# Fitting a helical minibinder to hemerythrin

How can a small protein cover greasy side chains without stranding the charges beside them? That is the problem posed by this site on a bacterial hemerythrin-like metal-binding protein, whose helices display aromatic rings and alanines among glutamates, lysines and arginines.

Target sequence: MTGKWTEDLSVGVEEIDAQHKEVFATADALLAAVEKGGGHGEVTKVIAFLERYVENHFQMEETYMKRFHYPEYPRHKIEHTTFISDFYDLRQELDNDGVTPELTVRLANRIGDWLVDHIGQMDKALGAFLRKRL

Starting binder, with 63 residues and two helices: MTDREFARQMAINSAVFSLGFGLFLLELASSDDPSLSEESREALRAGARIAIESFYETMRRLQ

Computed backbone of the complex, before any changes:
Amino acid sequence: MTGKWTEDLSVGVEEIDAQHKEVFATADALLAAVEKGGGHGEVTKVIAFLERYVENHFQMEETYMKRFHYPEYPRHKIEHTTFISDFYDLRQELDNDGVTPELTVRLANRIGDWLVDHIGQMDKALGAFLRKRL
Amino acid sequence: MTDREFARQMAINSAVFSLGFGLFLLELASSDDPSLSEESREALRAGARIAIESFYETMRRLQ
């Protein structure tokens, strides 16, 4: 089971919080599908959609950062890029070895753990910055 | 574009994406895939509910 979104994770920007909640929910859906022996096709579709969703979420945050000249944008962008690279590596592993319960659980846990850390270290600071300008 | 207009556009774009995401999950949950368990279908529906409610909450806030 991945971590869950709680009010302690709120960054104070509603659309950012909403997308964080949606990523956690998708990771939980992925774990549930794997635990009951979900089909390769449906698990693959959820993984592909989650990748596109996370990319869209990062683009939304970066659009805010660029619009308001967020001082920590370069550092924040590196964190986003690193996660996408890690996600891509796990996707390649799935493509090479097939969709296995072990690899899928690793992917879901990576996302959940990363989100908790990233929100606490980076997105709360972004949220505080944006609230002063919105 | 003003900051208010920009923020409104960002919120609308996010809400539309959330709605599309929720509808995608509902489509998967309703699929005929025999390997997809009822537990998995319920998880997909739960994710869809969150995303669709996010859309409506945003549209309400922007009223």

Everything said here about binding, structures and outcomes alike, comes from computed predictions rather than measurements. Each round mutates the best binder so far, the incumbent, and is compared with it.

## The first helix and the connecting loop

Q: What do M10I, F21L and S40A do in round 1?

A: Predicted affinity falls. In the incumbent, binder Met10 lies against target Met60, Thr63 and Tyr64, while binder Phe21 meets target Phe49 and Tyr53. Reshaping either may loosen the fit, but the variant cannot be placed reliably.

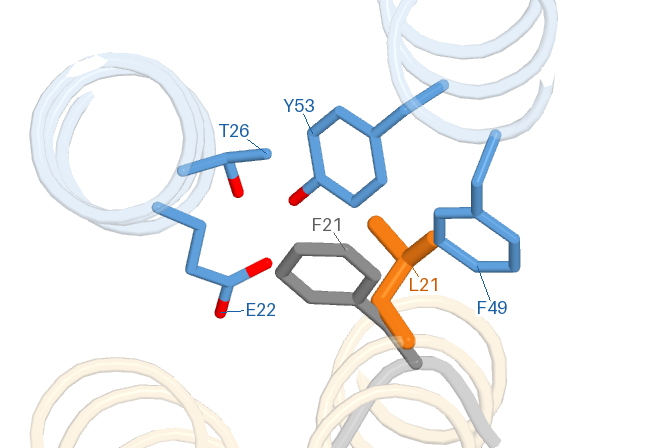
F21L is overlaid on the earlier pose, with the old side chain gray, the new one orange, and target Glu22, Thr26, Phe49 and Tyr53 blue. Each close-up shows one of several predicted models, with close polar atoms joined by dashes; some don't hold up in repeat predictions, and the text doesn't count them.

Q: How does the loop take S31H, S35T and L36K in round 2?

A: Predicted affinity decreases. Binder Ser35 originally hydrogen-bonds to the backbone of target Gly39, and binder Leu36 rests on target Glu42. Lysine could pair with that glutamate, but no dependable pose shows whether it does.

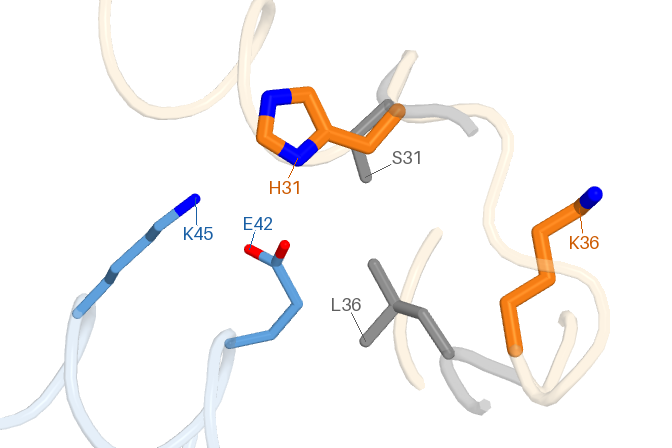
S31H and L36K are overlaid near target Glu42 and Lys45.

Q: Round 3 brings F6A, F17G and S37R. What follows?

A: Predicted affinity falls, and the pose is uncertain. The binder gives up Phe6, which covers target Thr63, Tyr64, Arg67 and Phe68, and Phe17, which covers target Tyr53 and Asn56. Lost nonpolar surface is a plausible cause.

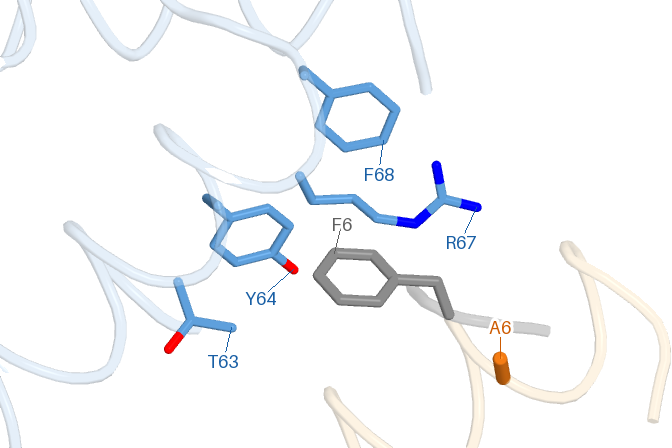
F6A is overlaid near target Thr63, Tyr64, Arg67 and Phe68.

Q: What about N13Y, F17W and A51P in round 4?

A: Predicted affinity rises, and all three are carried forward. Binder Tyr13 reaches target Met60, whereas asparagine had no steady partner. Binder Trp17 offers target Tyr53 and Asn56 a broader ring. This may outweigh binder Pro51's lighter touch on target Glu22 and a lost hydrogen bond to target Gln19.

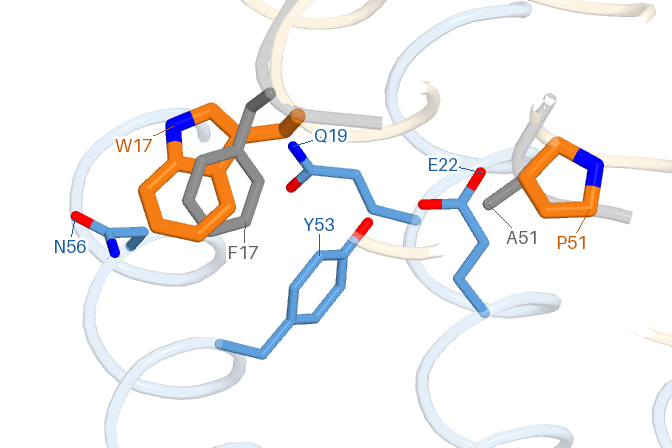
F17W and A51P appear with target Gln19, Glu22, Tyr53 and Asn56.

## The target's aromatic patches

Q: Where do M10L, F24V and S40W lead in round 5?

A: To a large decrease in predicted affinity. Binder Phe24 spans target Lys45, Val46 and Phe49, which valine may be too short to do. With no trustworthy pose, the other mutations remain suspects too.

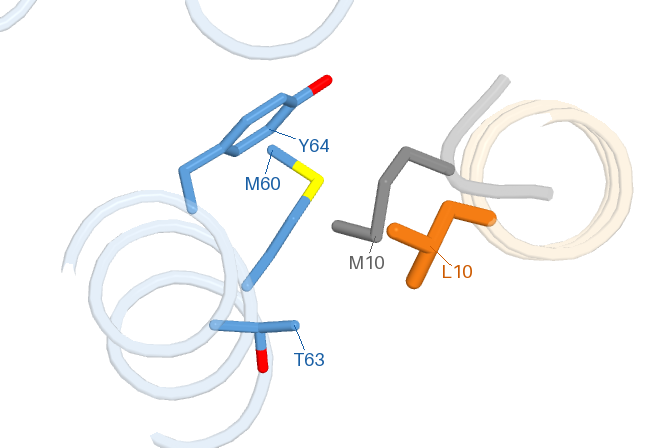
M10L is overlaid near target Met60, Thr63 and Tyr64.

Q: How does round 6 fare with F6S, Y13F and S18T?

A: Predicted affinity falls sharply. The binder loses its ring at 6 and adds a methyl at 18, where serine hydrogen-bonds to target Glu22. Either could hurt, though the new contacts are unresolved.

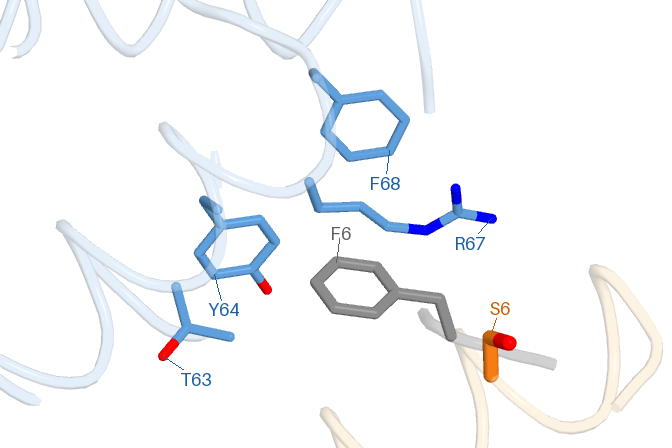
F6S is overlaid near target Thr63, Tyr64, Arg67 and Phe68.

Q: Round 7 combines F21L, S40A and G47A. Which way does it go?

A: Predicted affinity increases greatly, making this the incumbent. Binder Leu21 settles on target Phe49 and Tyr53. Binder Ala40 trades serine's hydrogen bond to target Glu35 for contact with target Ala33, and the bond to target Gln19 returns. Binder Ala47 only grazes the target but may steady the second helix, since alanine favors helices more than glycine does. F21L and S40A also appear in round 1, so their company seems to matter.

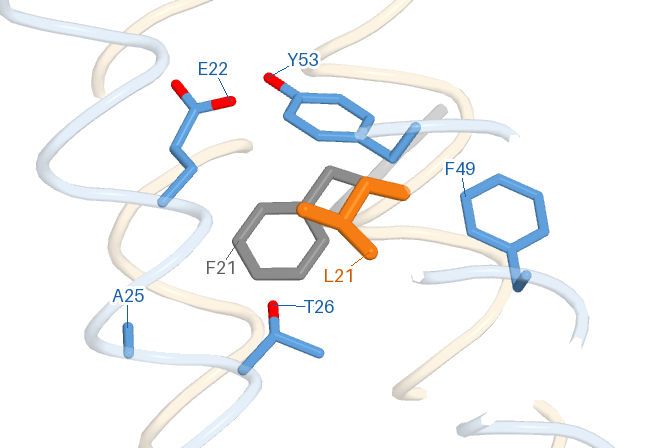
F21L appears with target Glu22, Ala25, Thr26, Phe49 and Tyr53.

Q: What comes of F6R, A43Q and R61A in round 8?

A: A steep fall in predicted affinity, with no reliable pose. Besides its ring at 6, the binder loses Arg61, which forms salt bridges with target Glu14 and Glu15. Both losses may count.

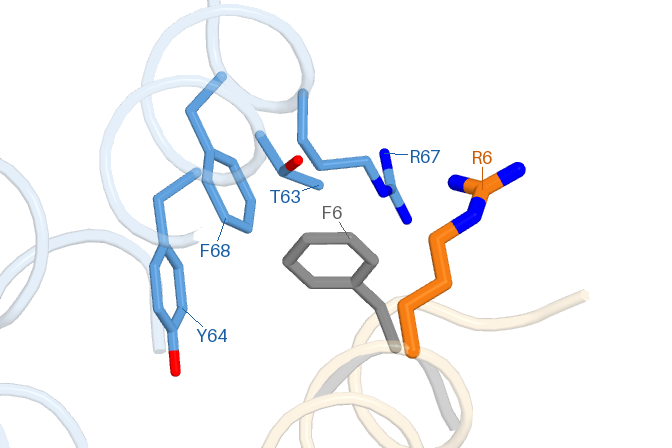
F6R is overlaid near target Thr63, Tyr64, Arg67 and Phe68.

Q: And F24W, S31K and P51H in round 9?

A: Predicted affinity decreases markedly. Binder Ser31 hydrogen-bonds to target Glu42 in the incumbent, and binder Pro51 lies against target Glu22. Every replacement is larger, so crowding is possible, but the variant's placement is unsettled.

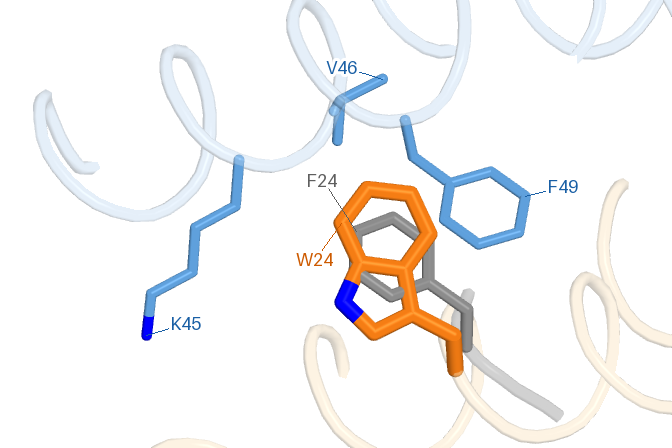
F24W is overlaid near target Lys45, Val46 and Phe49.

Q: How does the first helix take M10N, S18I and L21R in round 10?

A: Predicted affinity falls steeply. Two nonpolar contact residues turn polar or charged, while position 18 loses the hydroxyl that bonds to target Glu22. A chemical mismatch is likely, although no firm pose confirms it.

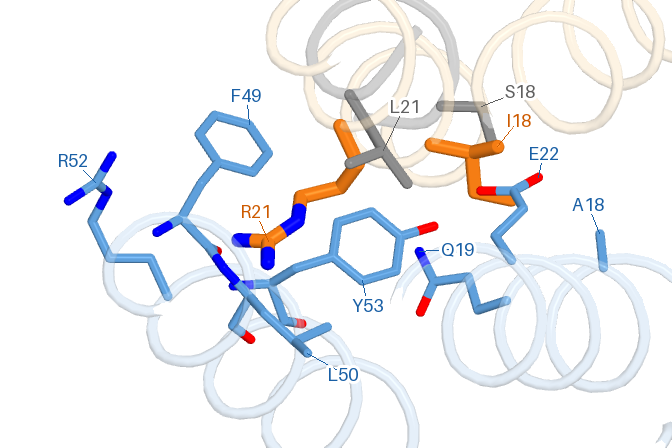
L21R and S18I are overlaid near target Glu22, Phe49 and Tyr53.

## The surface around target Val46

Q: What do G20K, L28I and L44F bring in round 11?

A: Predicted affinity increases, and this variant becomes the incumbent. Binder Ile28 keeps target Glu42 and Lys45 and adds Val46. Binder Phe44 rests on target Ala29, Ala33 and Val46, a surface leucine only brushed. Fuller nonpolar packing probably helps; binder Lys20 hardly engages the target.

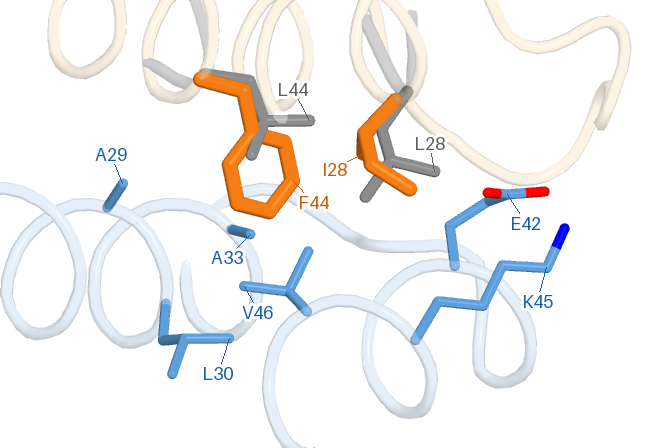
L28I and L44F appear with target Ala29, Ala33, Glu42, Lys45 and Val46.

Q: Round 12 introduces F24R, A40D and P51A. What happens?

A: Predicted affinity falls a long way. Charges replace binder Phe24 and Ala40, which meet nonpolar groups including target Phe49 and Ala33, respectively. Burying charge there could be costly, though the new arrangement is unknown.

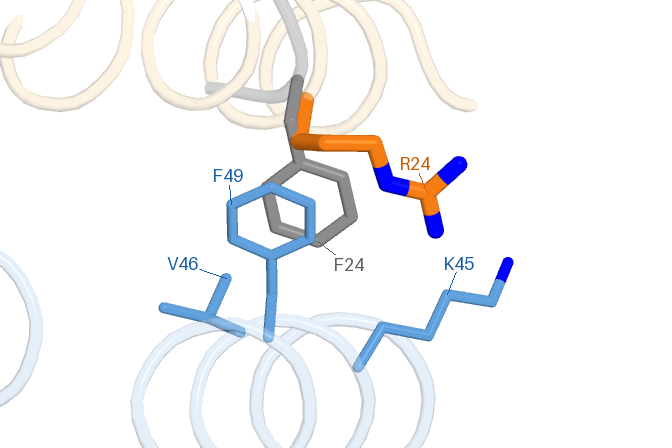
F24R is overlaid near target Lys45, Val46 and Phe49.

Q: What is the effect of M1D, S18D and F24E in round 13?

A: Predicted affinity decreases sharply. Binder Glu24 gains a salt bridge to target Arg52 but leaves target Lys45 and Val46. Binder Asp18 sets a negative charge beside target Glu22, and position 1 loses its backbone hydrogen bond to target Arg67. The new bridge apparently cannot compensate.

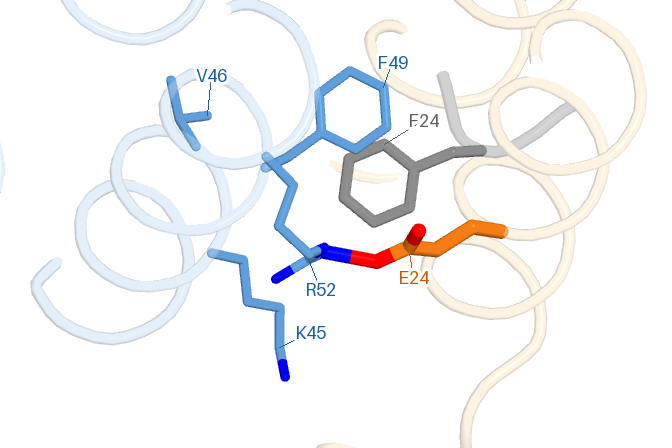
F24E appears with target Lys45, Val46, Phe49 and Arg52.

Q: How about M10G, F24I and S37D in round 14?

A: There is a large fall in predicted affinity, and the binder shifts. Binder Gly10 merely skims target Tyr64, while binder Ile24 retains only target Phe49. Smaller side chains seem to leave both patches poorly covered.

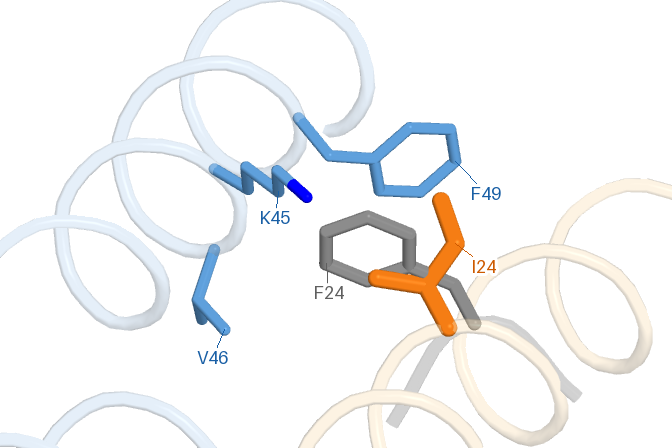
F24I appears with target Lys45, Val46 and Phe49.

## From the binder's amino terminus to the central face

Q: Round 15 carries T2W, F6D and A40F. What results?

A: Predicted affinity falls. Binder Trp2 reaches target Tyr64, Phe68 and Leu134, and binder Phe40 extends to target Val43. However, binder Asp6 exchanges the ring's broad packing for a salt bridge to target Arg67, while binder Asp3 loses its own. The gains may not repay that exchange.

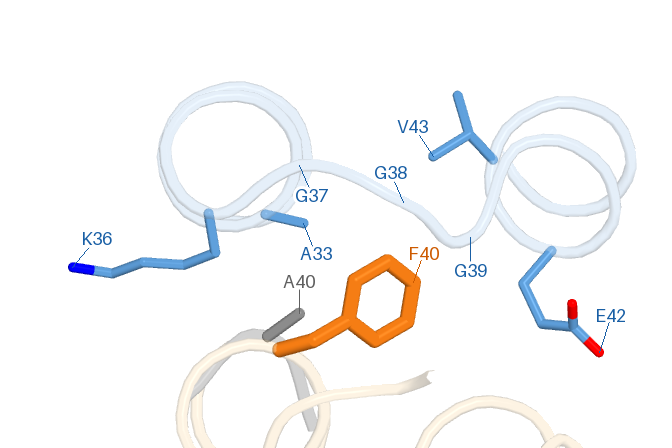
A40F appears with target Ala33, Gly39, Glu42 and Val43.

Q: What do F6E, A7L and S35N do in round 16?

A: They bring a decrease in predicted affinity. Binder Glu6 pairs with target Arg67, binder Leu7 covers target Tyr64, Phe68 and Leu134, and binder Asn35 stays peripheral. A charge and a neighboring leucine seem an incomplete substitute for phenylalanine.

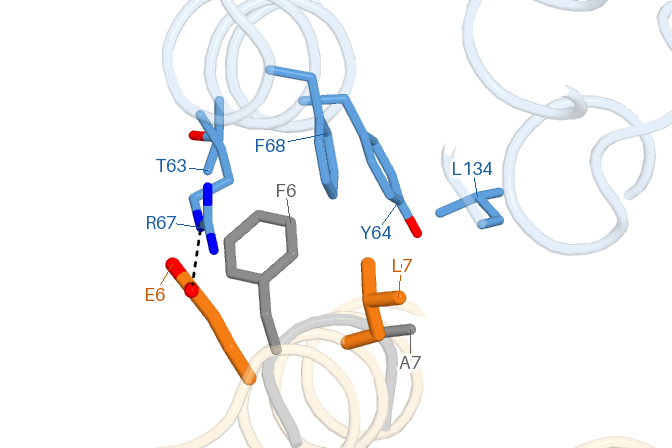
F6E and A7L appear with target Tyr64, Arg67, Phe68 and Leu134.

Q: Where do L21F, I28R and I50R take round 17?

A: Predicted affinity falls. Binder Phe21 adds target Thr26 and Leu50, but binder Arg28, while bridging to target Glu42, approaches the positive target Lys45. Binder Arg50 gives up isoleucine's packing against target Lys21, Glu22 and Ala25. Either arginine could be responsible.

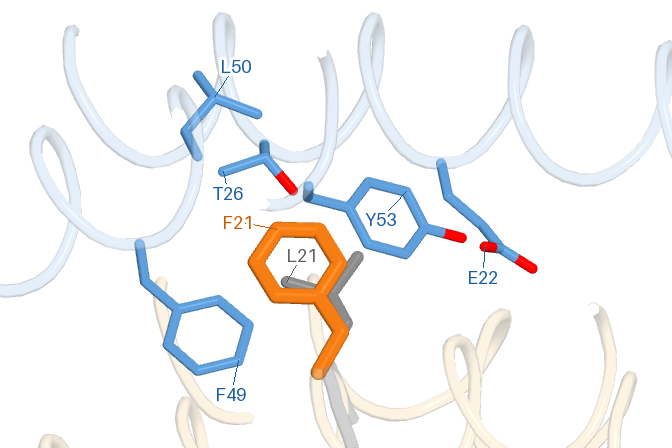
L21F appears with target Thr26, Phe49, Leu50 and Tyr53.

Q: What follows M10Y, W17N and D33K in round 18?

A: Predicted affinity decreases greatly, and the pose moves. Binder Tyr10 keeps only target Tyr64, and binder Asn17 loses tryptophan's packing and its hydrogen bond to target Asn56. These losses probably outweigh any relief from removing binder Asp33 near target Glu42.

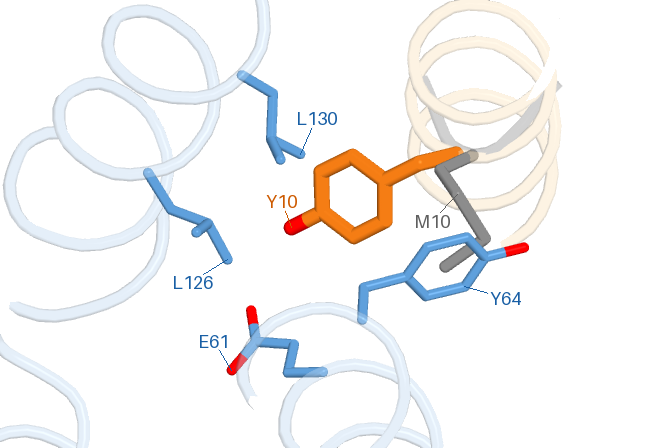
M10Y appears with target Glu61, Tyr64, Leu126 and Leu130, the old binder overlaid on the new pose.

## The whole interface

The best design comes from round 11, with predicted affinity far above the start. It carries N13Y, F17W, G20K, F21L, L28I, S40A, L44F, G47A and A51P.

Final sequence: MTDREFARQMAIYSAVWSLKLGLFLLEIASSDDPSLSEEAREAFRAAARIPIESFYETMRRLQ

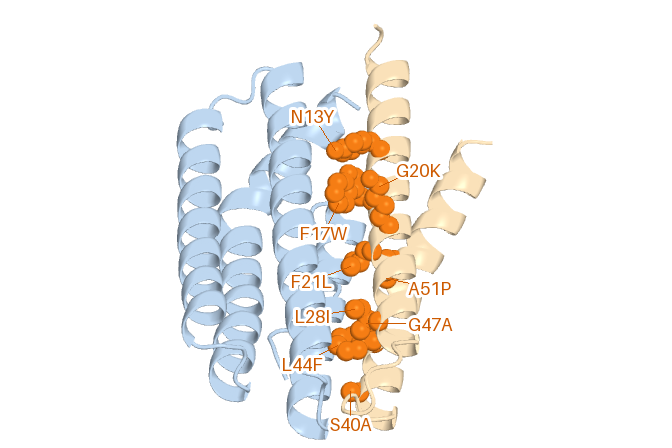
The final complex shows the target in pale blue and the binder in pale orange, with side chains changed from the start as orange spheres.

Because mutations arrive together, individual preferences remain inferences. The predictions favor a largely nonpolar stripe along the binder's first helix: Phe6 and Met10 around target Tyr64, a large ring at 17 and leucine at 21 against target Tyr53, and binder Phe24 and Ile28 over target Val46. On the second helix, they favor alanines at 40 and 47 flanking Phe44, opposite the target's alanines.

Polar partners complete the modelled fit. Binder Tyr13 and Trp17 bond to target Asn56, binder Ser18 and Ser54 to target Glu22, binder Asp3 to target Arg67, and binder Arg61 to target Glu14. The predictions disfavor designs that replace binder Phe6, Met10 or Phe24, put an acid beside target Glu22, or trade broad aromatic packing for a salt bridge.